Student: The target is a bacterial FMN-binding protein: MASARHLWVPIAAACAPAPAHATQYLTVEQASRLLFPDAETFVAAPIGAQRAWAAMRGGVALGHVLVDEVIGKHELITYAVGIRADGSIRGVEILDYRETRGGEVRDPRWRAQFVGKKNGDPLRLEDDIQNISGATLSCRHVTEGVKRLLALHASSTGKR

The starting minibinder is: MSEAELRRRFRRLKRAYRRLRRATERGANGAVAEYKRALRAFYELLRRDGPFFSDEEIERLMA

Nothing here is measured, and all structures and effects on binding are a model's predictions. What do V32L and D55E do to the binder?

Tutor: Together they are predicted to be very harmful. Originally, V32 on helix 2 rests against target A49, Q50 and L152, while D55 on helix 3 forms a salt bridge with target K73 and a hydrogen bond with H74. Longer side chains may fit poorly, but the variant has no reliable pose to show which matters.

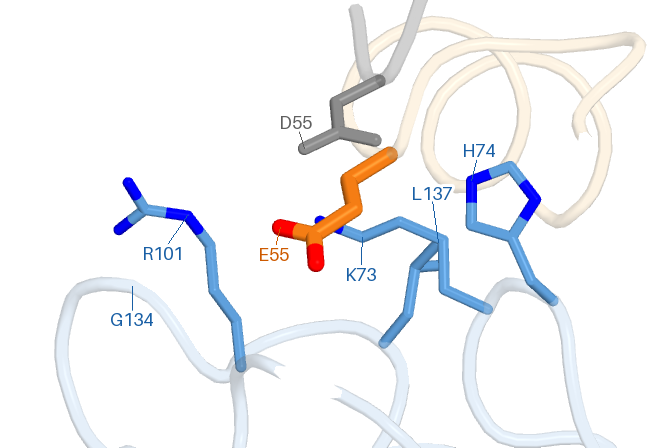
D55E is overlaid on the earlier pose near target K73 and H74, with the old side chain gray, the new one orange and target residues blue. Dashes in these pictures mark polar contacts in a single prediction; only those that persist from model to model count as bonds in the text.

Student: What about K36Q with M62Q?

Tutor: This pair is predicted to be helpful. Binder K36 pairs with target D68 but also sits near the positive R148. Neutral Q36 gives up both, plausibly relieving repulsion. M62 lies against target I71 and L137, whereas Q62 keeps L137 and hydrogen-bonds to the backbone of G72 and K73. Either mutation could be responsible, and both enter the template, the design on which later variants build.

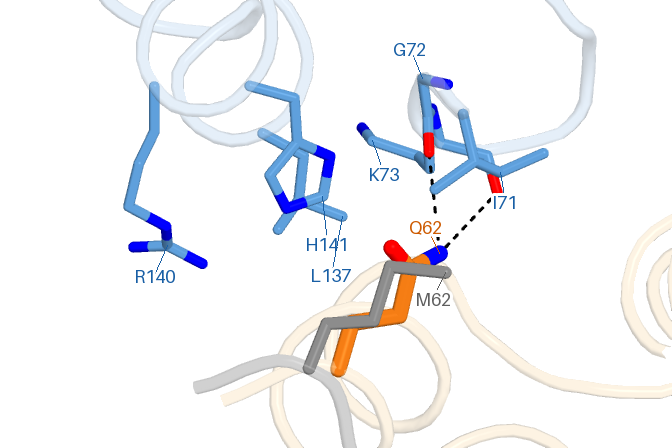
M62Q is shown with target I71, G72, K73 and L137.

Student: And L39K with L46V, both on helix 2?

Tutor: They are predicted to be severely harmful, leaving no dependable pose. In the template, L39 nestles against target E69, I71 and L76, and L46 meets I71 and H74. Burying lysine's charge beside those hydrophobic side chains is probably costly, although valine may contribute.

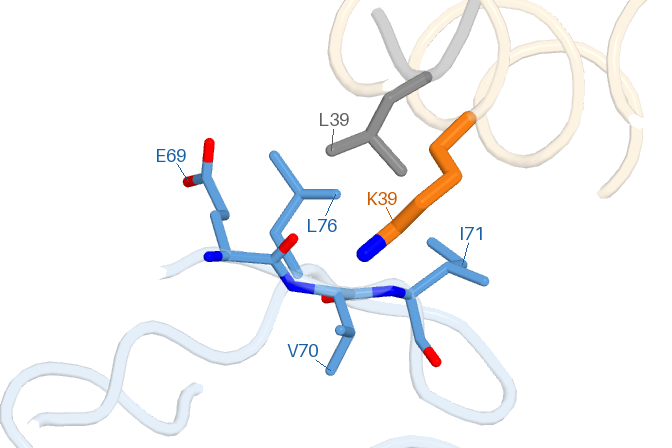
L39K is overlaid on the earlier pose beside target E69, I71 and L76.

Student: What does G27S do on helix 1?

Tutor: It is predicted to be harmful. G27 grazes target S155, while serine finds no steady partner. Binder N29 gains a hydrogen bond to the backbone of target A49, but binder T24 loses its packing on R148, A151 and L152. Glycine may allow a backbone shape that serine disfavors.

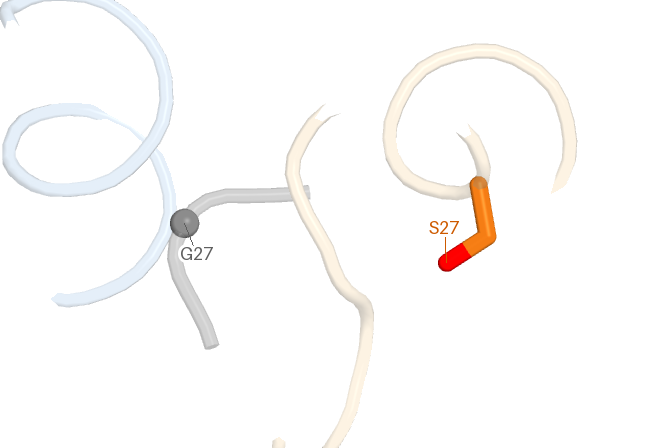
G27S is shown with the old binder overlaid on the new pose and no target residue close enough to draw.

Student: How about T24Q with A63H?

Tutor: The prediction is that they are very harmful. T24 hydrogen-bonds to target R148 and fits against A151 and L152, while the terminal A63 only brushes target R140. Glutamine may be too long for threonine's place, but the variant cannot be positioned confidently, so that is conjecture.

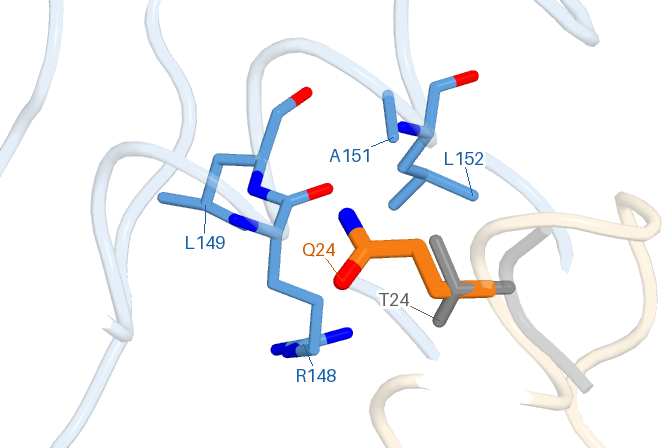
T24Q is overlaid on the earlier pose near target R148, A151 and L152.

Student: What happens with N29D and L46V?

Tutor: This combination is predicted to be strongly harmful, and no trustworthy pose emerges. In the template, N29 touches target G48, and L46 reaches I71 and H74. Valine suits helices less well than leucine and appears in two poor variants, but never alone, so the new charge at 29 is also suspect.

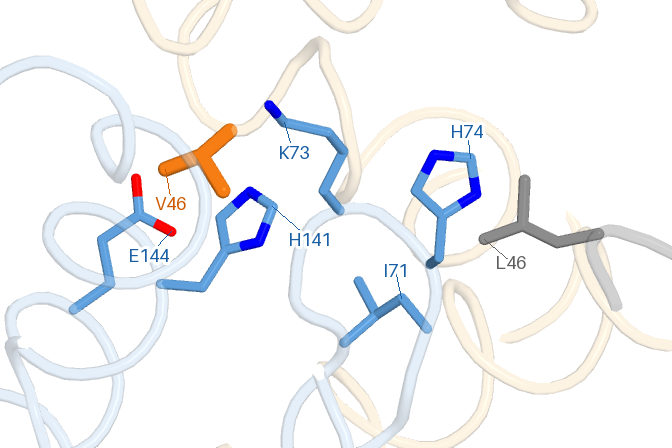
L46V is overlaid on the earlier pose beside target I71 and H74.

Student: And L13F, on helix 1?

Tutor: That mutation is predicted to be helpful, and it joins the template. L13 scarcely reaches target I71, and F13 has no steady target contact, but the pose shifts. Binder Y17 and L20 leave target R148, and Y17 loses its hydrogen bond to the E144 backbone. Binder R21 gains a salt bridge with target E144, though it also nears the positive R140. The benefit seems indirect, perhaps arising from how the larger ring settles the helices.

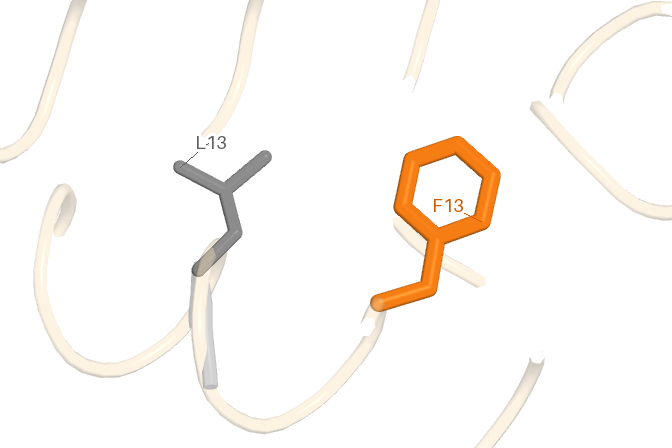
L13F is shown with the old binder overlaid on the new pose and no target residue within drawing range.

Student: What about L46F with Q62M, which restores the methionine?

Tutor: They are predicted to be highly harmful. F46 keeps target I71 and H74 and adds K73. M62 settles against target I71 and H141, giving up glutamine's contact with L137 and the hydrogen bonds to R140 and the K73 backbone. That suggests glutamine suits this loop better, although the bulkier ring at 46 could share the blame.

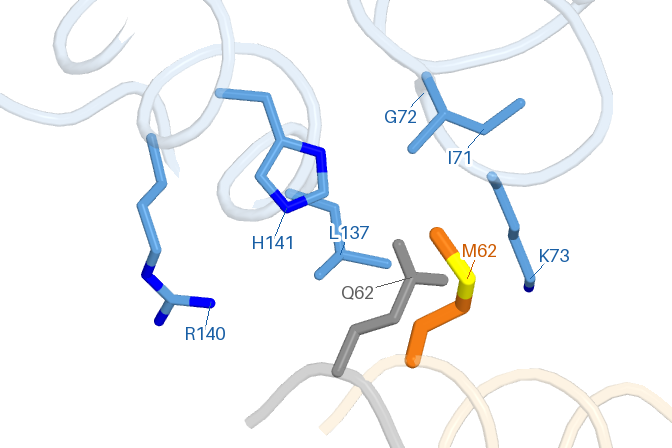
Q62M is shown with target I71, K73, L137 and H141.

Student: How does Y43I fare on helix 2?

Tutor: It is predicted to be harmless but brings no clear gain, so the template stays. Isoleucine still touches target E75 and L76, losing tyrosine's contact with I71 and hydrogen bond to E75. Those seem dispensable, or are offset by a new backbone hydrogen bond between binder A28 and target L152.

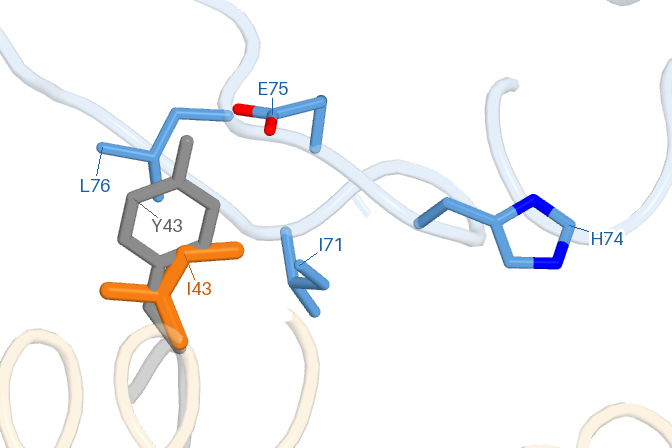
Y43I is shown beside target I71, E75 and L76.

Student: And Q36Y?

Tutor: The predicted effect is neutral, and Q36 remains. Tyrosine trades a hydrogen bond to the backbone of target A49 for bonds to Q50 and D68. Binder L20 and T24 gain packing, while binder R21 loses its bridge to target E144, so the changes may cancel.

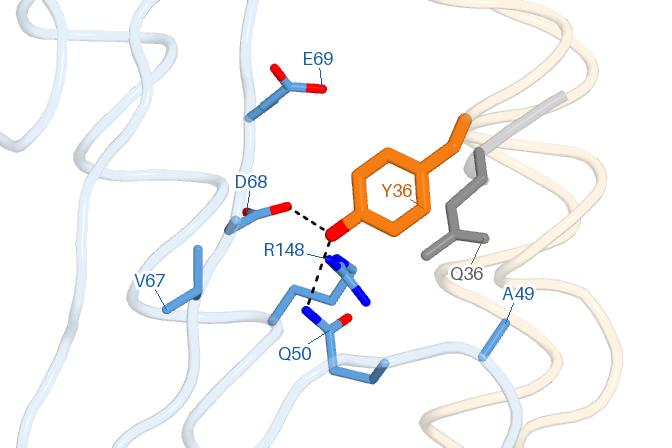
Q36Y is shown with target A49, Q50 and D68.

Student: What do F42N and L46P do?

Tutor: These are predicted to be very harmful, with no reliable placement on the target. Both template residues cover target I71, and L46 also meets H74. Asparagine removes a hydrophobic surface, and proline, which cannot donate a backbone hydrogen bond, probably distorts helix 2.

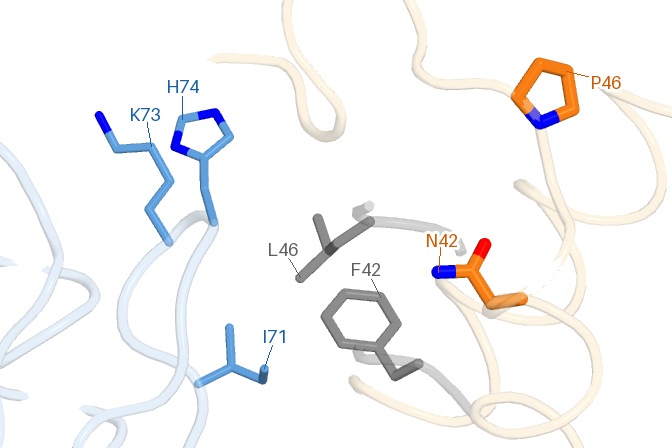
F42N and L46P are overlaid on the earlier pose near target I71 and H74.

Student: How about L39K with Q62R?

Tutor: The pair is predicted to be severely harmful, and its pose is uncertain. Template L39 sits among target E69, V70, I71 and L76, while Q62 hydrogen-bonds to the K73 backbone. Lysine again puts charge into a largely hydrophobic patch, and arginine may be repelled by target K73 and R140. Neither effect is isolated.

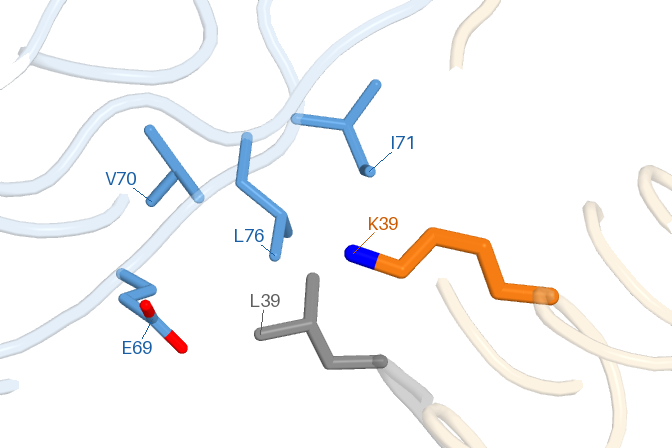
L39K is overlaid on the earlier pose among target E69, V70, I71 and L76.

Student: And F42I with L46A?

Tutor: They are predicted to be harmless, leaving the template as it is. I42 still covers target I71, and A46 retains only H74. Binder Y43 and D55 lose hydrogen bonds, while helix 1 gains contacts. Since alanine is tolerated here, reduced size alone is unlikely to explain the L46V variants.

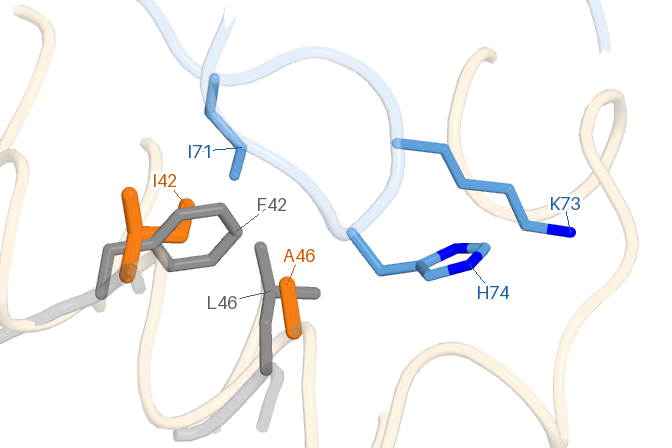
F42I and L46A are shown with target I71, K73 and H74.

Student: What happens with Y17Q and D55E?

Tutor: A strongly harmful effect is predicted. Y17 hydrogen-bonds to target H141, whereas Q17 merely skims E144 and R148, and binder R21 loses its salt bridge. E55 preserves aspartate's bonds to target K73 and H74. The contacts point toward position 17, yet both variants carrying D55E fare badly, so it cannot be cleared.

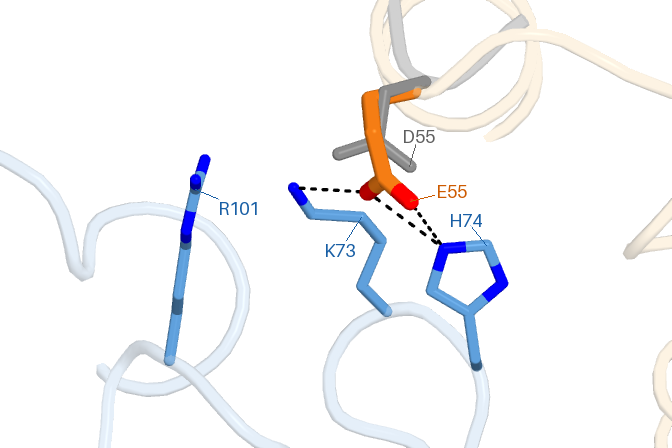
D55E is shown with target K73, H74 and R101.

Student: What about E59R on helix 3?

Tutor: Reversing this charge is predicted to be harmless, though it is not carried forward. The salt bridge with target K73 gives way to two neighboring positive charges, while the contact with L137 persists and binder A28 gains its backbone bond to target L152. This bridge apparently matters little.

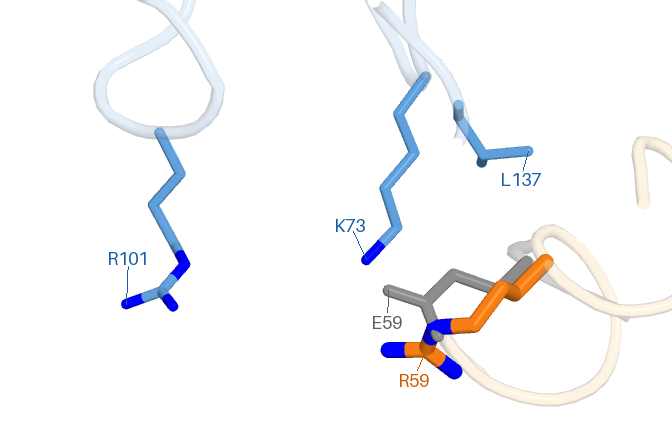
E59R is shown near target K73, R101 and L137.

Student: And N29R with F42Y?

Tutor: Together they are predicted to be helpful, and both are kept. Neither N29 nor R29 holds a steady target contact, and Y42 lies on target I71 as phenylalanine does. Elsewhere, binder A28 gains the bond to target L152, and binder Q62 packs against target K73 but loses its backbone bond to R140. The A28 bond also appears in neutral variants, so the contacts do not clearly explain the gain.

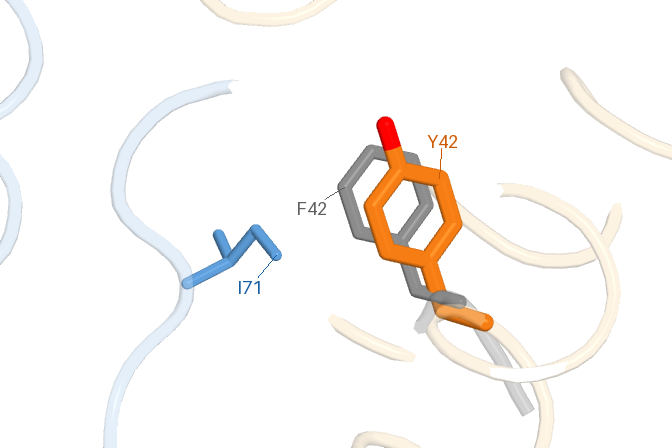
F42Y is shown beside target I71.

Student: Which design is best overall?

Tutor: This one, carrying L13F, N29R, K36Q, F42Y and M62Q, is predicted to be far better than the start: MSEAELRRRFRRFKRAYRRLRRATERGARGAVAEYQRALRAYYELLRRDGPFFSDEEIERLQA

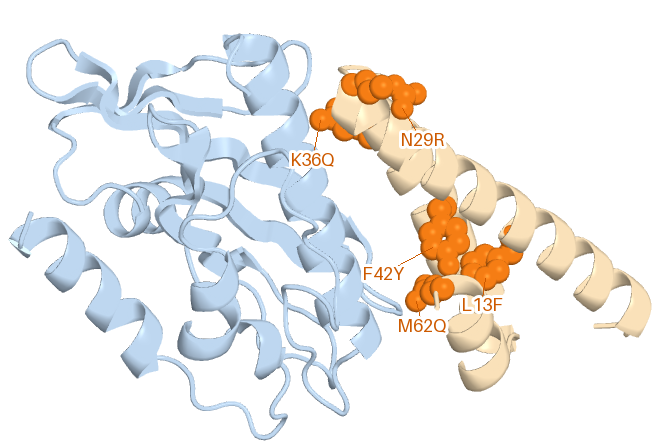
The final complex shows the target in pale blue and the binder in pale orange, with side chains that differ from the start as orange spheres.

Student: So what does this target want from a binder?

Tutor: The predictions favor a hydrophobic face on helix 2 over target I71 and L76, with leucine at 39 and aromatic or aliphatic side chains at 42 and 43. Position 46 suits leucine, or alanine alongside I42, and V32 meets target L152.

Around that face, they favor an uncharged hydrogen-bonding residue at 36, glutamine at 62 for the target's K73 backbone, aspartate at 55 for K73 and H74, and arginine at 21 for E144. Phenylalanine at 13 and glycine at 27 seem to help indirectly.

They disfavor serine at 27 and, on the evidence of paired mutations only, lysine at 39, asparagine at 42, proline, valine or phenylalanine at 46, glutamine at 17, and longer side chains at 24, 32 and 55.